# Mutating an antibody Fv against a DUF3850 protein

The target is a DUF3850 domain-containing protein from Hyphomicrobiales.

Target sequence: MERLTSANSQKSSAHSRGEEPRQPLVHRVKSWPHLFEATLSGAKTHDMRRATDRDYQVGDILCLEEFEPGSGAYTGRELKLRITYVTSAEFPCALSGEGLSEGYCILSIKPVASDN

Starting heavy and light chains, each numbered sequentially: VH: DVQLQESGPSLVKPSQTLSLTCSVTGDSITSAGWSWIRKFPGNRLEYMGYVSNTGSSNYNPSLKSRISITRDTSKNQYYLDLNSVTTEDTATYYCANNHFDYWGQGTLVTVSA VL: DIVLTQSPATLSVTPGNSVSLSCRASQSVGKALHWYQQKSHESPRLLIKAASTRESGIPSRFSGSGSGTDFTLSINSVETEDFGMYFCQQTDERPVTFGGGTKLEIK

Computed backbone of the complex, before any changes:
Amino acid sequence: MERLTSANSQKSSAHSRGEEPRQPLVHRVKSWPHLFEATLSGAKTHDMRRATDRDYQVGDILCLEEFEPGSGAYTGRELKLRITYVTSAEFPCALSGEGLSEGYCILSIKPVASDN
Amino acid sequence: DVQLQESGPSLVKPSQTLSLTCSVTGDSITSAGWSWIRKFPGNRLEYMGYVSNTGSSNYNPSLKSRISITRDTSKNQYYLDLNSVTTEDTATYYCANNHFDYWGQGTLVTVSA
Amino acid sequence: DIVLTQSPATLSVTPGNSVSLSCRASQSVGKALHWYQQKSHESPRLLIKAASTRESGIPSRFSGSGSGTDFTLSINSVETEDFGMYFCQQTDERPVTFGGGTKLEIK
Repeated sequence: MERLTSANSQKSSAHSRGEEPRQPLVHRVKSWPHLFEATLSGAKTHDMRRATDRDYQVGDILCLEEFEPGSGAYTGRELKLRITYVTSAEFPCALSGEGLSEGYCILSIKPVASDN
Repeated sequence: DVQLQESGPSLVKPSQTLSLTCSVTGDSITSAGWSWIRKFPGNRLEYMGYVSNTGSSNYNPSLKSRISITRDTSKNQYYLDLNSVTTEDTATYYCANNHFDYWGQGTLVTVSA
Repeated sequence: DIVLTQSPATLSVTPGNSVSLSCRASQSVGKALHWYQQKSHESPRLLIKAASTRESGIPSRFSGSGSGTDFTLSINSVETEDFGMYFCQQTDERPVTFGGGTKLEIK
């Protein structure tokens, strides 16, 4: 039934401790139209997210679901991207320690190759 | 000017599959997502799910074991299949775009022996 | 699931008077709350999107307000064509959910 029993007691330690990797997850997140278009065009190759309730790992799929704030609704457009790197307060860059609050991360992303 | 129209049987026997078609004109079904909604006797509305611009589907968890929403881009149509129906599935079924500003006329489906 | 509670269930009004319809969400939906009118034998008609934005072609006597969990649809100077069912809908979190409706009827 429910991820609650497995996820609560068996939250994977593989990401934080370098053990065997878990099966890649698909994370579905809202993307505003102009950011969606920028990612679709290749101009935007990163995505900043709060990770307090999500475990983003390299190899996971980020599925952007276009959400129009003016209409308050999902348009039904989606875009799948592979996470290639995670920048966080735990693994910061040289200057990001002041600018990236704990619980936030920057996901480096690239398009999932399509079969033709 | 987008138009949607539901079609399919008005009577389905219990345990069978309810199958409906939504024909879309005025827009390509690959441009956005497209939804199914139903209204029960007593005026309760239930969102059933949608098919995305890529053909993937998203379903109300209450229906997940019984529902399939698919599409045929060459016909510009999308479909609802609801398996193992009971009399509680008697409702008016609507198709709509994902902004919900365009709706079909609705089709009443009665599930009865 | 986010539960939307509409009140009152039935609202009787004399044409010309103004009314307010309430929709309360079980958790914050931001501004992703929408209002529909449905008359007998018709499809739902979108009136207000994103809490307060009137849809094209909707008379100015309809207005919406609120954010988070408490939302109001206001109809100033109700006309005879306004009688029917009114539903709120949230699209912030899946699954999309609707309120139970308010029936607006002539007094």

All structures and binding outcomes here are computed, not measured.

## Trial 1: heavy G33R, light K49Q

Heavy Gly33 forms a backbone-to-backbone hydrogen bond with target Thr75, and light framework Lys49 rests against target Ser71. What happens with arginine and glutamine?

Result: The variant is a poorer predicted binder, so the starting design remains the reference. Its placement is too uncertain for contacts to explain why.

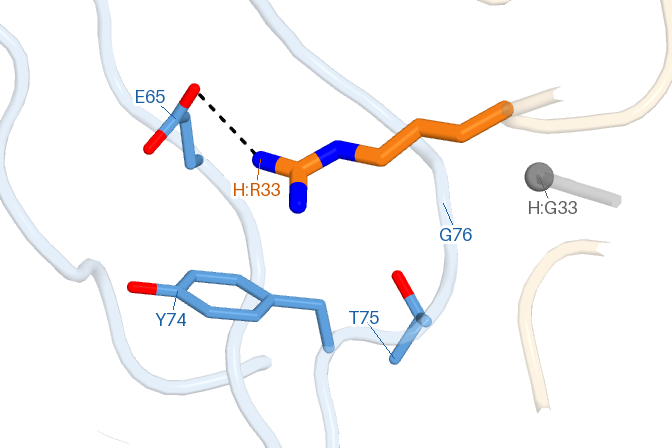
Heavy G33R (old side chain gray, new orange) with target Thr75 and Gly76 (blue). The close-ups each come from a single predicted structure, whose polar contacts are dashed; the text counts only contacts that most of the models share.

## Trial 2: heavy N53S, heavy H99A

Heavy Asn53 touches target Arg77 and hydrogen-bonds to the flanking Gly76 and Glu78 backbones. Heavy His99 hydrogen-bonds to target Glu68 and touches Thr75. How do smaller residues fare?

Result: The prediction hardly moves, and the reference stays. Ser53 preserves asparagine's contacts, while Ala99 only grazes target Tyr74, suggesting that histidine's contacts contribute little.

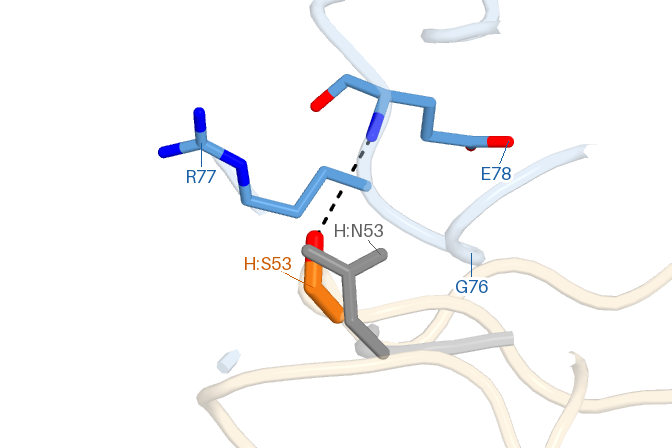
Heavy N53S with target Gly76, Arg77 and Glu78.

## Trial 3: heavy A32L, light R94S

Heavy Ala32 brushes target Thr75 and Gly76. Light Arg94 salt-bridges target Glu65 and lies against Tyr74. What do leucine and serine change?

Result: The calculation has no clear preference, leaving the reference in place. Leu32 remains peripheral and Ser94 makes no lasting contact. The contacts do not explain why losing the bridge is tolerated.

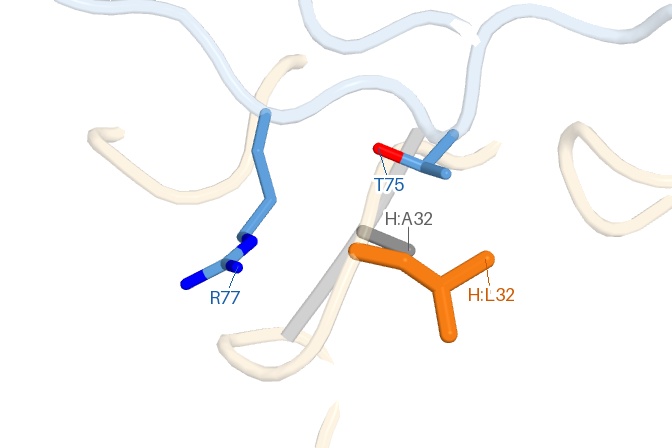
Heavy A32L with target Thr75 and Arg77.

## Trial 4: light D92R, light R94D

In CDR-L3, light Asp92 and Arg94 form salt bridges with target Lys30 and Glu65, respectively. What if their charges trade places?

Result: The swap is strongly disfavored by the calculation and is dropped. No reliable pose emerges; plausibly, each new residue would face a like charge.

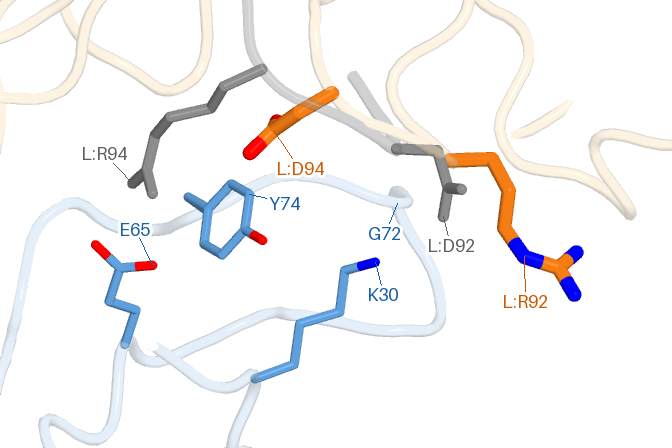
Light D92R and R94D with target Lys30 and Glu65.

## Trial 5: heavy H99Y, light G30E

Heavy His99, in CDR-H3, contacts target Glu68 and Thr75, while light Gly30 has no stable target partner. How do tyrosine and glutamate compare?

Result: This pair comes out ahead in the prediction and becomes the reference. Tyr99 keeps the Glu68 hydrogen bond and Thr75 packing, and also reaches target Ser71. Glu30 stays unengaged, so the larger ring is the likelier cause, though it is not tested alone.

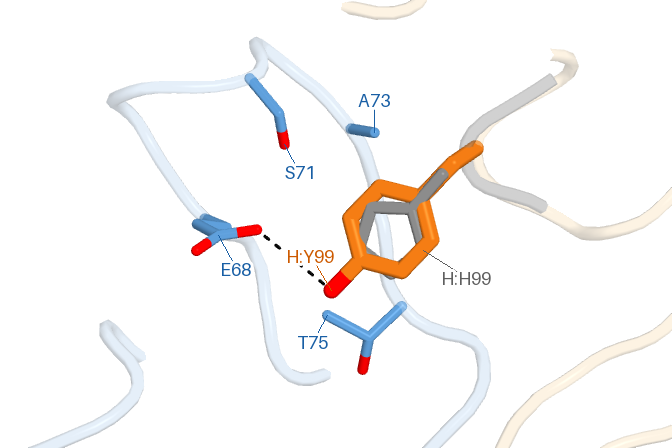
Heavy H99Y with target Glu68, Ser71 and Thr75.

## Trial 6: heavy S31A, heavy S52K

Heavy Ser31 skims target Arg77, and heavy Ser52 sits against target Glu78. What follows from alanine and a positively charged lysine?

Result: Predicted binding is about the same, and the reference holds. Ala31 stays marginal. Lys52 bridges target Glu65 and Glu78 but approaches Arg28, whose repulsion may cancel the gain.

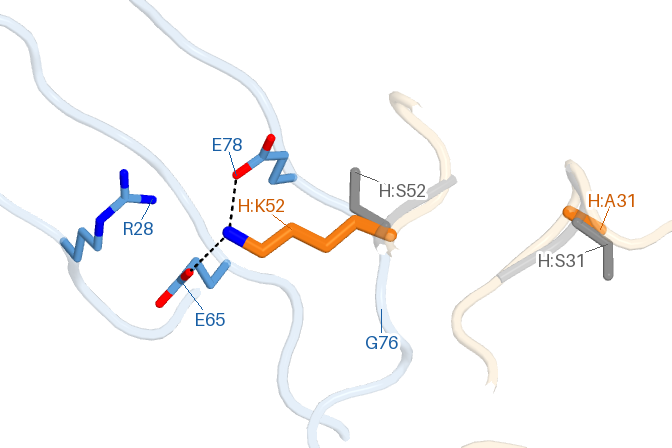
Heavy S52K and S31A with target Arg28, Glu65 and Glu78.

## Trial 7: light T91H, light R94K

Light Thr91 hydrogen-bonds to the target's Gly72 backbone. Light Arg94 pairs with target Glu65, close to Arg28. What do histidine and lysine do here?

Result: The design is a far better predicted binder and takes over as the reference. His91 packs against target Ala73 and Tyr74 and hydrogen-bonds to the latter's backbone. Lys94 retains the salt bridge and also touches Tyr74. Closer packing around that tyrosine may explain the pair's advantage.

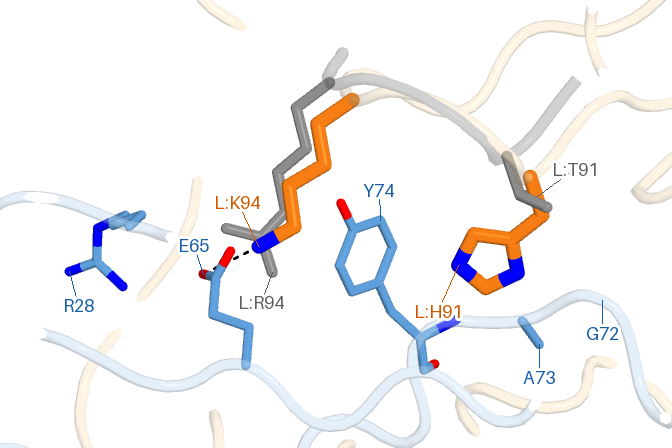
Light T91H and R94K with target Glu65, Ala73 and Tyr74.

## Trial 8: heavy G33L, heavy N98T

Heavy Gly33 and Asn98 both meet target Thr75, through a backbone bond and packing respectively. How do leucine and threonine perform?

Result: By the model, this variant is much less likely to bind, and it is discarded. Thr98 still touches Thr75, but Leu33 lies against target Gly76, and the backbone-to-backbone bonds at heavy 33 and 53 disappear. Leucine probably wedges the backbones apart.

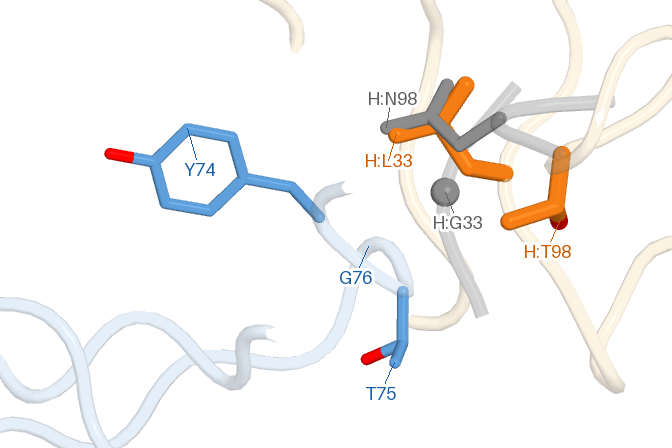
Heavy N98T and G33L with target Tyr74, Thr75 and Gly76.

## Trial 9: heavy S31G, heavy G33N

In CDR-H1, heavy Ser31 scarcely reaches target Arg77, while heavy Gly33 bonds to target Thr75. What about glycine at 31 and polar asparagine at 33?

Result: The pair falls far behind in the prediction and is not kept. Gly31 disengages, Asn33 meets target Gly76, and the same two backbone bonds vanish. Bulk at 33 seems to matter more than polarity.

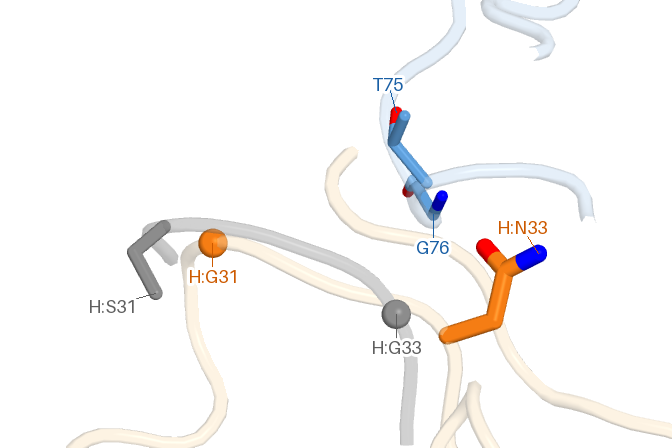
Heavy G33N and S31G with target Thr75 and Gly76.

## Trial 10: light H91T, light V96F

Light His91 contacts target Ala73 and Tyr74, whereas light Val96 has no consistent target contact. What comes of restoring threonine and adding phenylalanine?

Result: The calculation favors this design, making it the new reference. Thr91 trades histidine's contacts for its earlier bond to target Gly72, and Phe96 packs against Tyr74. Aromatic contact from this new position may outweigh what is lost.

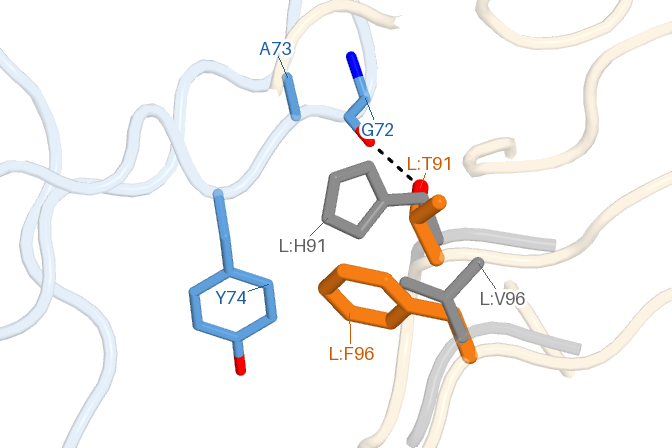
Light H91T and V96F with target Gly72, Ala73 and Tyr74.

## Trial 11: heavy Y50G, heavy Y99A

Heavy Tyr50 covers target Gly76. Heavy Tyr99 hydrogen-bonds to target Glu68 and touches Ser71, Ala73 and Thr75. What does removing both rings do?

Result: A poorer predicted binder emerges, so the reference stands. Gly50 loses contact and Ala99 only brushes target Tyr74. Lost packing probably accounts for this, though each ring's share is unknown.

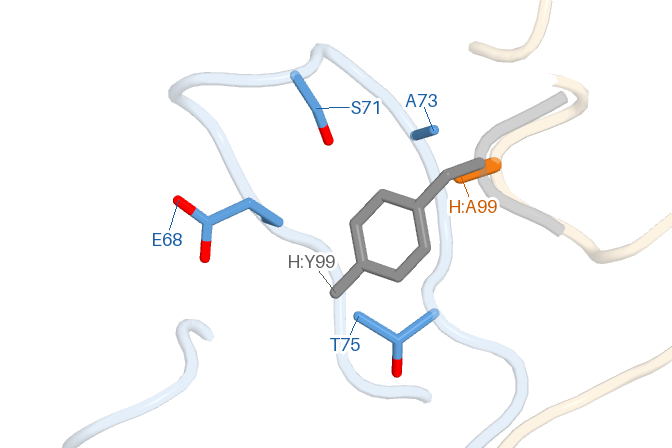
Heavy Y99A with target Glu68, Ser71, Ala73 and Thr75.

## Trial 12: heavy S31E, light D92W

Heavy Ser31 grazes target Arg77. Light Asp92 holds target Lys30 by a salt bridge and a backbone hydrogen bond. How do glutamate and tryptophan fare?

Result: The designs are roughly level in the prediction, and the reference is retained. Glu31 remains peripheral. Trp92 keeps the backbone bond and packs against target Lys30, Trp32 and Phe67, perhaps compensating for the missing bridge.

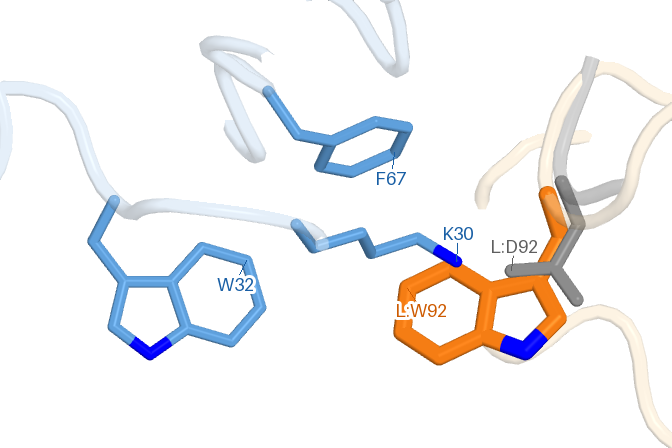
Light D92W with target Lys30, Trp32 and Phe67.

## Trial 13: heavy G33A, heavy N53D

Heavy Gly33 bonds to target Thr75, and heavy Asn53 runs along target Gly76 to Glu78. What do a methyl group at 33 and a negative charge at 53 change?

Result: The calculation strongly disfavors them, leaving the reference unchanged. Asp53 keeps asparagine's contacts, but Ala33 touches Gly76 and loses the Thr75 bond. Even a methyl may be too large, although aspartate could also contribute.

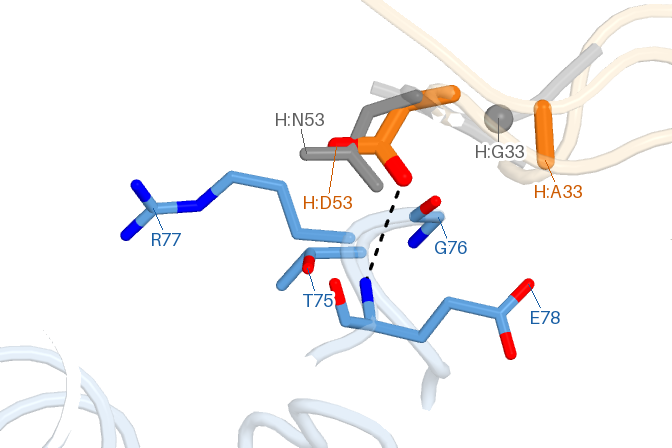
Heavy N53D and G33A with target Thr75 through Glu78.

## Trial 14: heavy N53Y, light K49L

Heavy Asn53, in CDR-H2, hydrogen-bonds to the target backbone, and light Lys49 touches target Ser71. What happens with more hydrophobic residues?

Result: This design is far less likely to bind, by the model, and is set aside. Tyrosine might crowd the backbone pairing, but without a dependable pose the cause is unresolved.

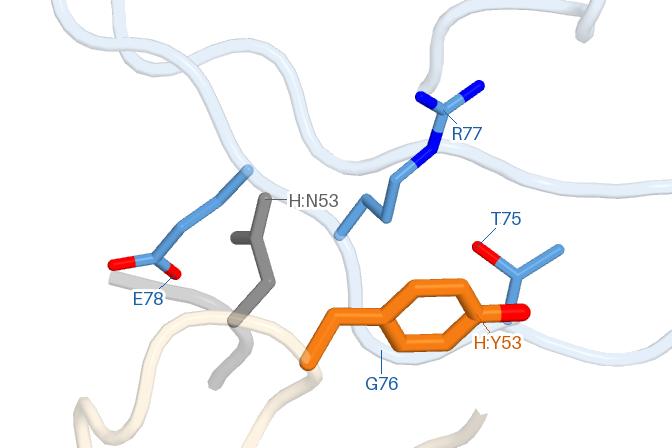
Heavy N53Y with target Thr75 through Glu78.

## Trial 15: heavy G33S, heavy N58L

Heavy Gly33 pairs with target Thr75, while heavy Asn58 lightly contacts target Arg28, Glu65 and Glu78. How do serine and leucine compare?

Result: They come out far behind in the prediction, and the reference remains. Leu58 packs against Arg28. Ser33 shifts its backbone bond to target Gly76, which loses its bond to heavy Asn53, again suggesting disturbed backbone pairing.

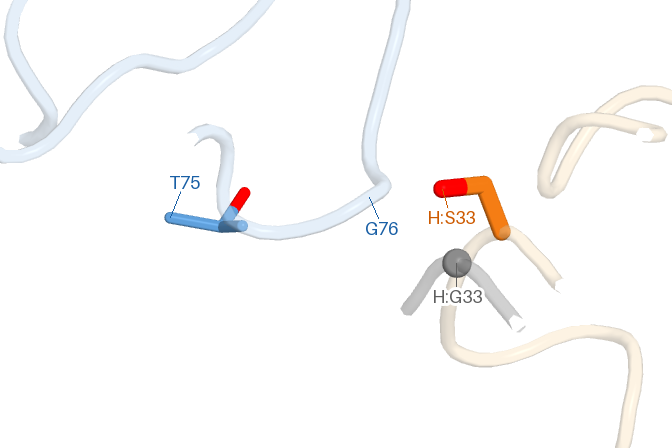
Heavy G33S with target Thr75 and Gly76.

## What the target wants

The best design comes from trial 10 and carries heavy H99Y with light G30E, R94K and V96F. It is a far better predicted binder than the start, with a confidently modelled interface.

Final sequences: VH: DVQLQESGPSLVKPSQTLSLTCSVTGDSITSAGWSWIRKFPGNRLEYMGYVSNTGSSNYNPSLKSRISITRDTSKNQYYLDLNSVTTEDTATYYCANNYFDYWGQGTLVTVSA VL: DIVLTQSPATLSVTPGNSVSLSCRASQSVEKALHWYQQKSHESPRLLIKAASTRESGIPSRFSGSGSGTDFTLSINSVETEDFGMYFCQQTDEKPFTFGGGTKLEIK

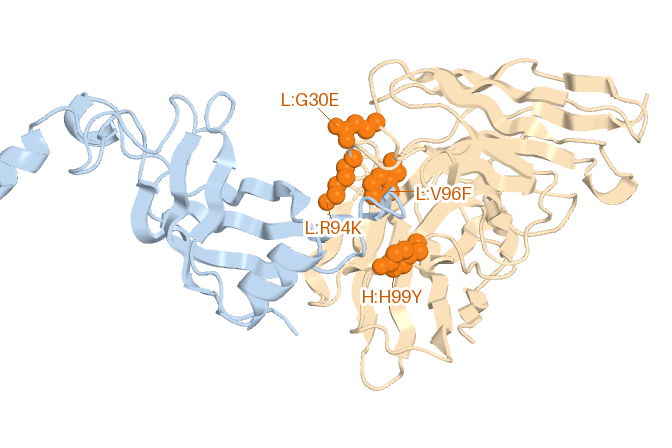
The final complex, with target pale blue, binder pale orange and side chains differing from the start as orange spheres.

The predictions favor close backbone pairing of heavy 33 and 53 with target Thr75 and Gly76. Glycine appears necessary at heavy 33: every replacement fares worse, though each comes with another mutation. Compact, polar asparagine or serine suits heavy 53.

Around that pairing, they favor aromatic packing: heavy Tyr50 on target Gly76, heavy Tyr99 reaching target Glu68 and Ser71, and light Phe96 on target Tyr74. Light His34 and Thr91 supply hydrogen bonds to the target's Gly72 backbone. Light Asp92 and Lys94 complement target Lys30 and Glu65, although uncharged replacements can be tolerated.

The predictions argue against adding a side chain at heavy 33, removing both heavy Tyr50 and Tyr99, combining heavy N53Y with light K49L, or reversing the charges at light 92 and 94 together.